# Nanobody replacements against a DUF2007 protein

The target is a DUF2007 domain-containing protein from Bacteroidota.

Target sequence: MTDYIKIFEGNFITVQLIKSRLEEIGINPVIKDENESGRLSGFAGARLPEVFVHKSEEEKARPIIESIQNETEA

Starting nanobody: EVQLLESGGGEVQPGGSLRLSCAASGSTVSRYLMSWYRQAPGKQREWVSTILRSGSTVYAESVKGRFTISRDNAKNTLYLQMSSLRAEDTAVYYCARIDLSSYYDYDEPGYWGQGTLVTVKP

In silico complex, binder last:
């Protein structure tokens, strides 16, 4: 996807919050989560979920992500 | 020493409502991310909702608009208000404390309750 960029990679709950907040302002992110992180299956070393947005939406998306990171890290 | 005890499960008709409670001891619910998970018969346990320290909430798509997570800090208790219940909501519901400091276990709660059964009957 040459027009989409990864803007976040992190834990499942933070990714779900980012998705929700971006959708509220009309951005539809693409979530790449190969490990079904919403389910507790036994595994280790799993890759973190990733959030992608169209590059035209990057400037609107990044401040929202920064706000969420501060909120989940507190 | 941290203990989470769920209650409020039971049988309910489709379209009905139910409120689950999770009484915590040894841990303050407002100081951690607190979540509900559920496990239907024959399925893997799945995330339902999380309330952040700030009070912000996030929901699985399958329950958005029907379930509300909340907490009462004075009672050290987490709640899940469920409405418009459907057959697919039948599951054992678990309260969990999430430890986001664990980089390698990003969906693995540090503490679990024992579960409370919700059955939505036709």
């Amino acid at each position: 996807m040459t027009d989409y960029i990864k803007i976040f990679e992190g834990n499942f709950i933070t990714v779900q919050l980012i998705k929700s907040r971006l959708e509220e302002i009309g951005i539809n992110p693409v979530i790449k989560d190969e490990n079904e992180s919403g389910r507790l299956s036994g595994f280790a070393g799993a890759r973190l979920p990733e959030v992608f947005v169209h590059k035209s939406e990057e400037e609107k998306a990044r401040p929202i992500i920064e706000s969420i990171q501060n909120e989940t890290e507190a | 020493e941290v203990q989470l005890l769920e209650s409020g499960g039971g049988e309910v008709q489709p379209g009905g409502s139910l409120r689950l409670s999770c009484a915590a001891s040894g841990s303050t619910v407002s100081r951690y991310l607190m979540s509900w998970y559920r496990q239907a018969p024959g399925k893997q346990r799945e995330w339902v909702s999380t309330i952040l320290r700030s009070g912000s909430t996030v929901y699985a798509e399958s329950v958005k608009g029907r379930f509300t997570i909340s907490r009462d800090n004075a009672k050290n208790t987490l709640y899940l208000q469920m409405s418009s219940l459907r057959a697919e909501d039948t599951a054992v519901y678990y309260c969990a404390r999430i430890d986001l400091s664990s980089y390698y276990d990003y969906d693995e709660p540090g503490y679990w309750g024992q579960g409370t059964l919700v059955t939505v009957k036709p």

All structures and binding outcomes here are computational predictions; none has been measured.

## Variant 1

Problem: Numbering each chain sequentially, do the binder replacements T50→R, D107→R and P109→G compromise predicted binding?

Solution: Yes, severely, so the start remains the running best. Originally, T50 in CDR2 rests on target I13, while CDR3's D107 meets target F12 and P109 grazes target L40. The variant has no reliable pose; arginines may suit this hydrophobic surface poorly.

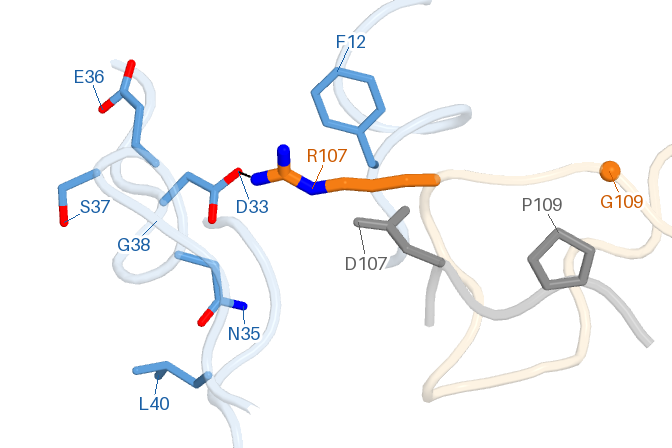
D107→R and P109→G near target F12 and L40, with old side chains gray, new ones orange and target residues blue. Only one of the repeated predictions is pictured each time, with dashes for its possible hydrogen bonds; the discussion ignores those that don't recur across predictions.

## Variant 2

Problem: With S56→T, V58→N and I98→L, is the binder expected to hold on as well?

Solution: No, less well. Beforehand, S56 hydrogen-bonds to target R21 and E71, V58 covers target Q16 and L17, and I98 meets target I13. No dependable pose emerges, though polar asparagine plausibly covers leucine less well than valine does.

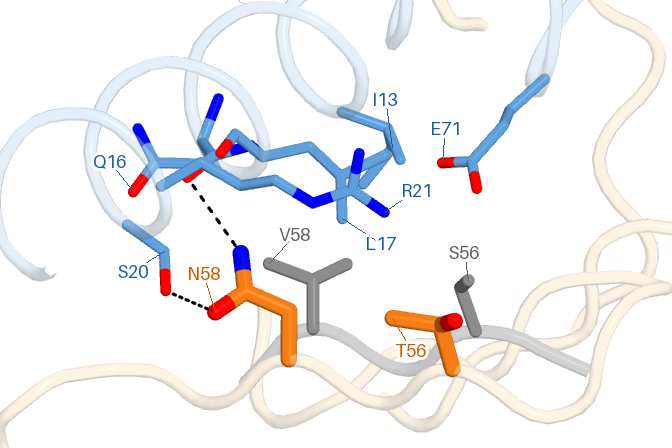
V58→N and S56→T near target Q16, L17, R21 and E71.

## Variant 3

Problem: What do T57→I, Y103→N, Y106→A and P109→F do to modelled binding?

Solution: They leave it about unchanged, and are not kept. Alanine gives up Y106's packing against target N11, L48 and P49; the other positions had little or no contact. Those tyrosine contacts appear dispensable here, unless another replacement compensates.

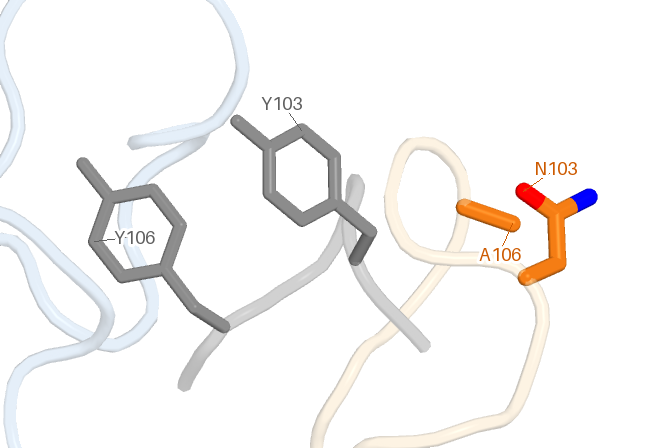
Y106→A and Y103→N, with the old binder overlaid on the new pose and no target residue nearby.

## Variant 4

Problem: Would you expect Y104→N and D107→I to make a weaker binder?

Solution: It is predicted stronger, in fact, and becomes the running best. N104 brushes target N11 and L48, where tyrosine had no steady contact. Position 107 moves from target F12 to N11. Removing a charge beside hydrophobic residues may help, but neither replacement is tested alone.

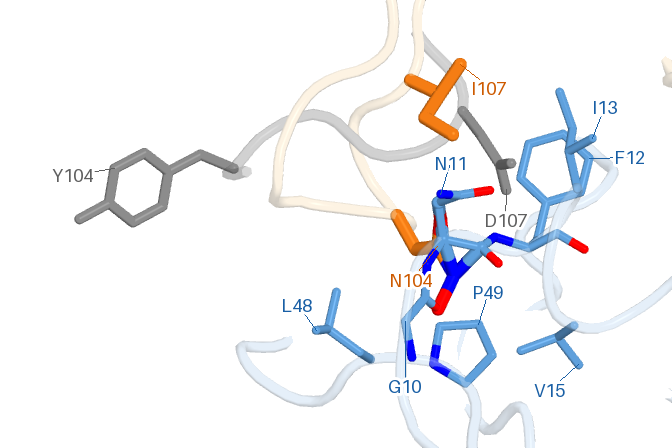
D107→I and Y104→N near target N11, F12 and L48.

## Variant 5

Problem: Do L33→V, S56→N, Y103→K and I107→V reduce computed binding?

Solution: Yes, they reduce it. In CDR1, the shorter V33 loses target I13. N56 keeps the hydrogen bond to target E71 but loses R21, and K103 finds no partner. V107 adds target I13, apparently too little compensation.

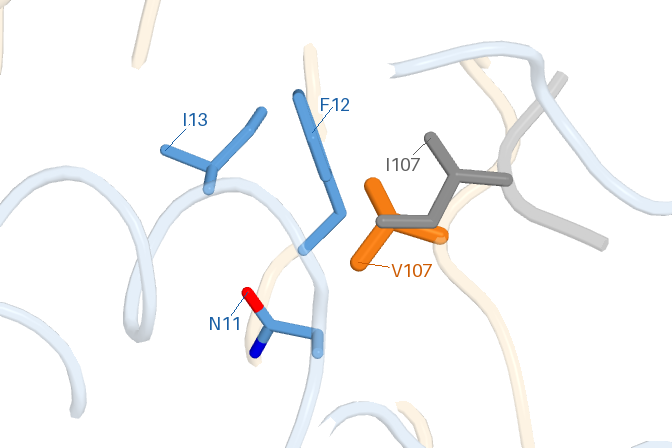
I107→V near target N11, F12 and I13.

## Variant 6

Problem: Do L52→H, Y103→L, N104→Y and Y106→W compromise predicted binding relative to the running best?

Solution: Yes, greatly. Previously, L52 lies against target E71, N104 and Y106 skim target loops, and Y103 has no steady partner. Larger rings at 104 and 106 might crowd those loops, but without a trustworthy pose this remains conjecture.

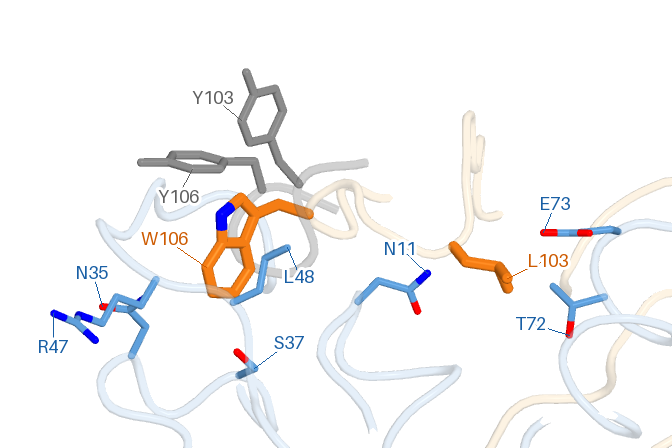
Y106→W and Y103→L near target N11, R47 and L48.

## Variant 7

Problem: With R53→T, S102→W and Y106→V, does the modelled binder hold on as well as before?

Solution: No, it holds on less well. T53 loses arginine's packing against target A74, and V106 loses light contact with target A44 and G45. The shorter side chains probably lack the reach, and W102 adds no steady contact.

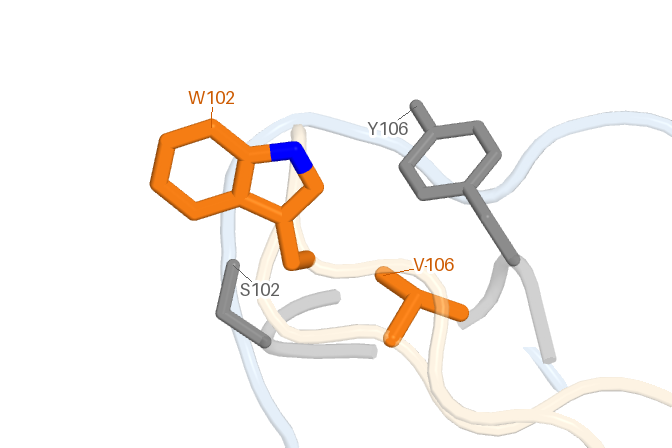
Y106→V and S102→W, with the old binder overlaid on the new pose and no target residue nearby.

## Variant 8

Problem: How do R53→I, N104→Q and I107→M affect predicted binding?

Solution: They impair it. I53 only grazes target A74, and Q104 loses touch with target N11 and L48. M107 gains target I13, and binder P109 settles against target L40, so extra hydrophobic contact does not guarantee improvement.

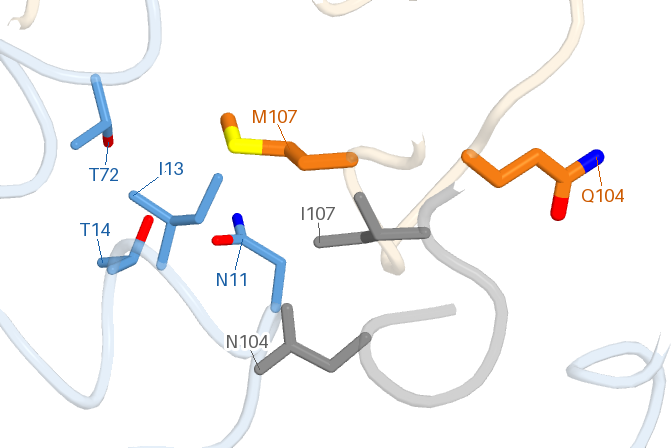
I107→M and N104→Q near target N11 and I13, with the old binder overlaid on the new pose.

## Variant 9

Problem: Might S56→K, S102→Y and I107→Y make this a weaker binder?

Solution: Yes, it is predicted far weaker, with no convincing pose. Lysine may be too long where S56 bonds to target R21 and E71, and tyrosine too bulky where I107 meets target N11. S102 had no steady contact to lose.

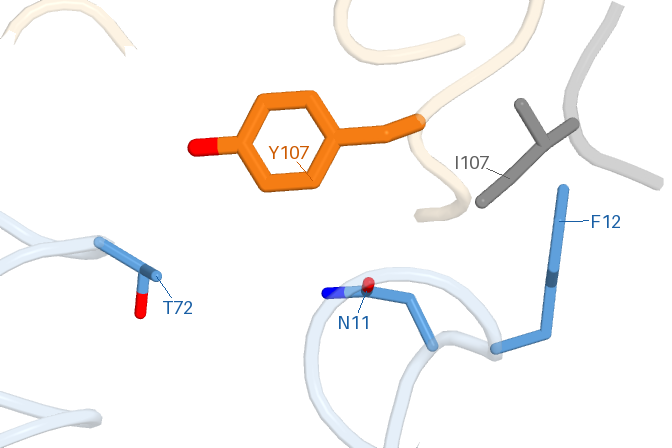
I107→Y near target N11 and F12, overlaid on the earlier pose.

## Variant 10

Problem: Do T50→M, S56→G, L100→D and Y103→W reduce modelled binding?

Solution: Yes, sharply, leaving the pose uncertain. Glycine removes S56's hydrogen-bonding hydroxyl, methionine enlarges the residue facing target I13, and aspartate puts charge where L100 brushed target N11. Any could contribute, as could replacing the unengaged Y103.

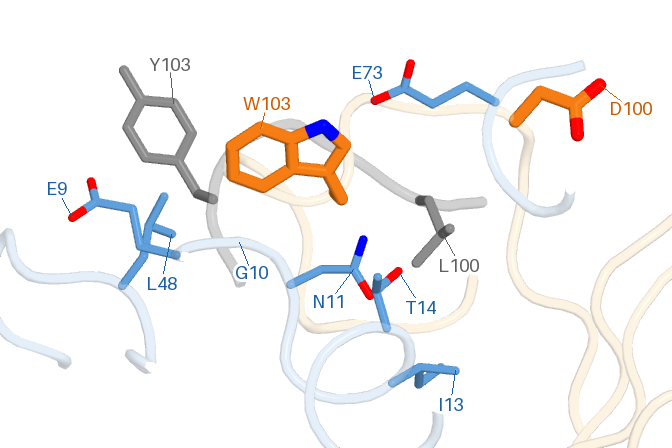
Y103→W and L100→D near target E9, N11 and I13, overlaid on the earlier pose.

## Variant 11

Problem: Do T50→P, S56→R, L100→I and Y106→F compromise computed binding?

Solution: Yes, heavily, and no reliable pose results. The CDR3 replacements are conservative changes at light contacts. Likelier causes are proline distorting the strand facing target I13, or arginine bringing positive charge beside target R21.

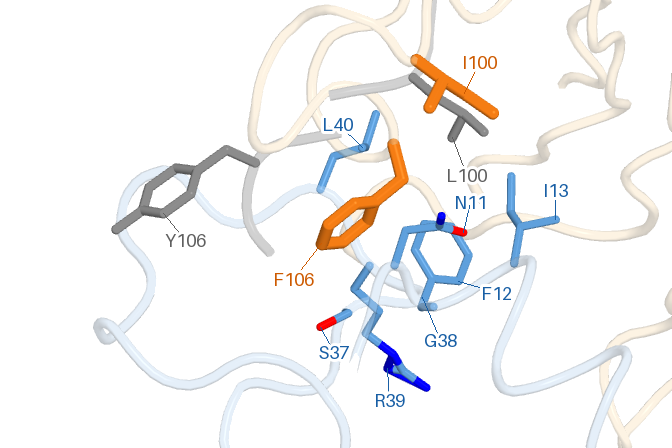
Y106→F and L100→I near target N11, F12 and L40, overlaid on the earlier pose.

## Variant 12

Problem: With L52→K, S56→H, D105→S and Y106→V, is the predicted grip as good as before?

Solution: No, it is much poorer. L52 and S56 both contacted target E71, while D105 and Y106 skimmed the loop around target A44. Disrupted CDR2 packing is plausible, but the new pose is too uncertain to tell.

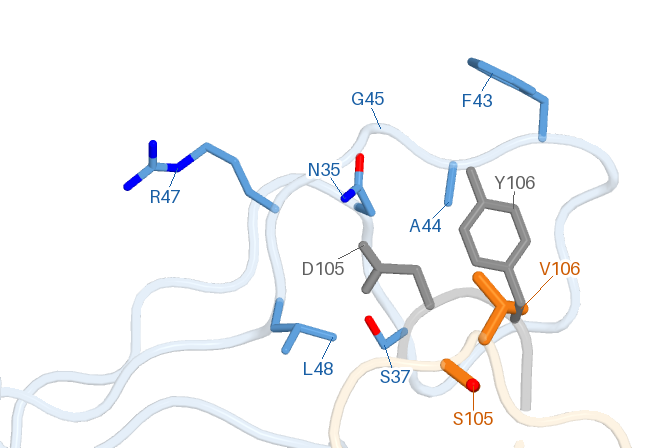
Y106→V and D105→S near target A44, G45 and L48, overlaid on the earlier pose.

## Variant 13

Problem: What do L52→R, R53→N, V58→W and N104→L do to expected binding?

Solution: They impair it greatly. All replace contacting residues, including those against target E71 and A74. Tryptophan may overfill valine's place on target Q16 and L17, though no dependable pose confirms this.

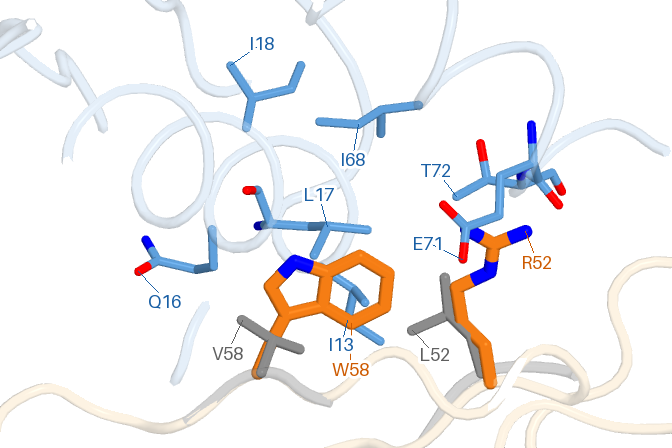
L52→R and V58→W near target Q16, L17 and E71, overlaid on the earlier pose.

## Variant 14

Problem: Can you tell whether D105→Y and Y106→P make a weaker binder?

Solution: Yes, the prediction is weaker. Where D105 only brushed target A44 and L48, Y105 hydrogen-bonds to target D33 and rests against N35 and P49. P106 skims target R39 through F43. These added contacts do not explain the decline.

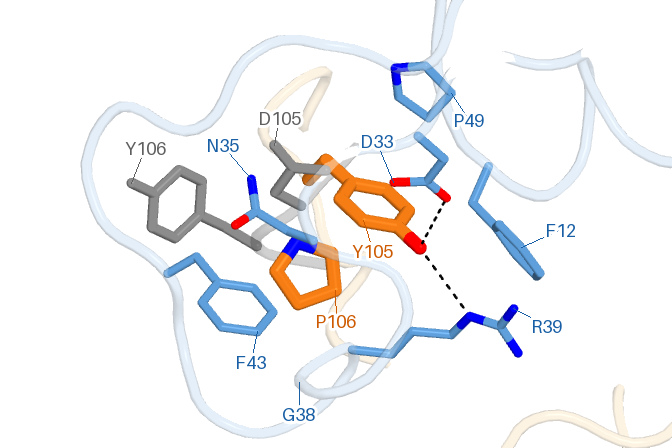
D105→Y and Y106→P near target D33, N35, F43 and P49.

## Variant 15

Problem: Do L52→F, S54→K and L100→Q reduce predicted binding?

Solution: No, they increase it, giving a new running best. F52 trades target E71 for I13, L17 and T72, a largely hydrophobic patch that plausibly suits its ring. K54 stays against target E71 without serine's hydrogen bond, and Q100 has no steady contact. Elsewhere, binder W47 gains target I13, and binder S102 forms a backbone hydrogen bond with target N11. The gain belongs to the set.

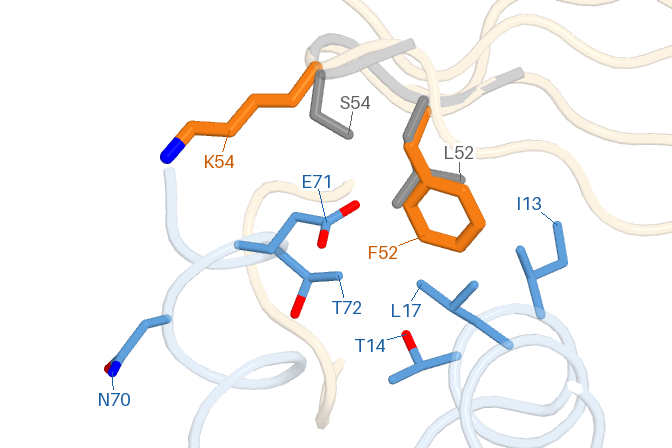
L52→F and S54→K near target I13, L17, E71 and T72.

## Variant 16

Problem: Do F52→Y, T57→I, D105→N and G110→I compromise modelled binding?

Solution: No, they improve it and are kept. Y52 retains the ring's packing and hydrogen-bonds to target T14's side chain and backbone. N105 exchanges a backbone bond with target N11 for packing against L48; I57 grazes target L17, and I110 stays unengaged.

The pose also shifts. Binder K54 gains a salt bridge with target E73, and binder R53 and K54 bond to the target backbone at A74 and N70, respectively, while S56 loses target R21 and L17. The new polar contacts may explain the gain, but no replacement is isolated.

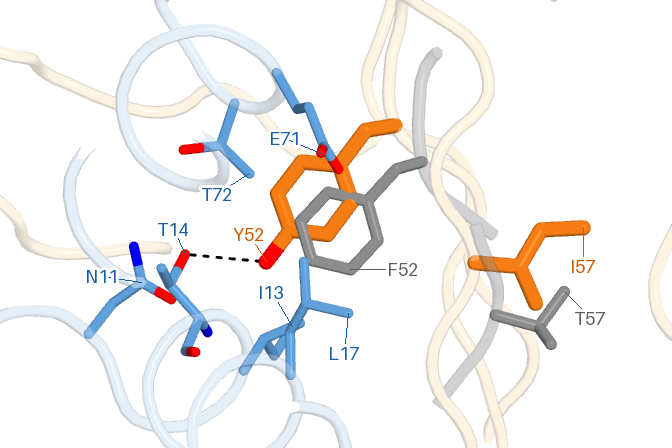
F52→Y and T57→I near target I13, T14, L17 and T72.

## What the target wants

Variant 16 is the overall best, combining the replacements carried from variants 4 and 15 with its own. It is predicted to bind far better than the start, with a confidently modelled interface.

Final sequence: EVQLLESGGGEVQPGGSLRLSCAASGSTVSRYLMSWYRQAPGKQREWVSTIYRKGSIVYAESVKGRFTISRDNAKNTLYLQMSSLRAEDTAVYYCARIDQSSYNNYIEPIYWGQGTLVTVKP

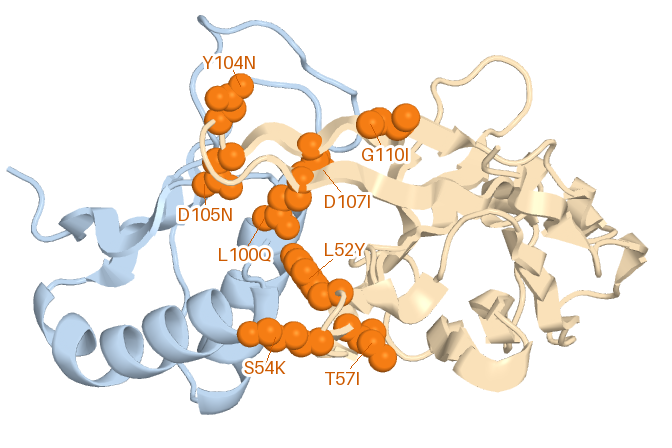
The final complex, with the target pale blue, the binder pale orange and side chains differing from the start as orange spheres.

The predictions favor covering the target's helical F12, I13, Q16 and L17 with binder W47, compact T50 and V58, and hydrophobic I107. At binder position 52 they favor an aromatic ring, with tyrosine also bonding to target T14. Long, basic R53 and K54 suit the target's acidic tail, while small S56 bonds to target E71. Binder N105, Y106 and P109 cover target loops around L40 and L48, though these contacts vary between designs.

The predictions discourage replacing binder T50, R53, S56 or V58, or putting positive charge at 52. Every variant doing so fares worse, although always alongside other replacements, so each warning remains an inference.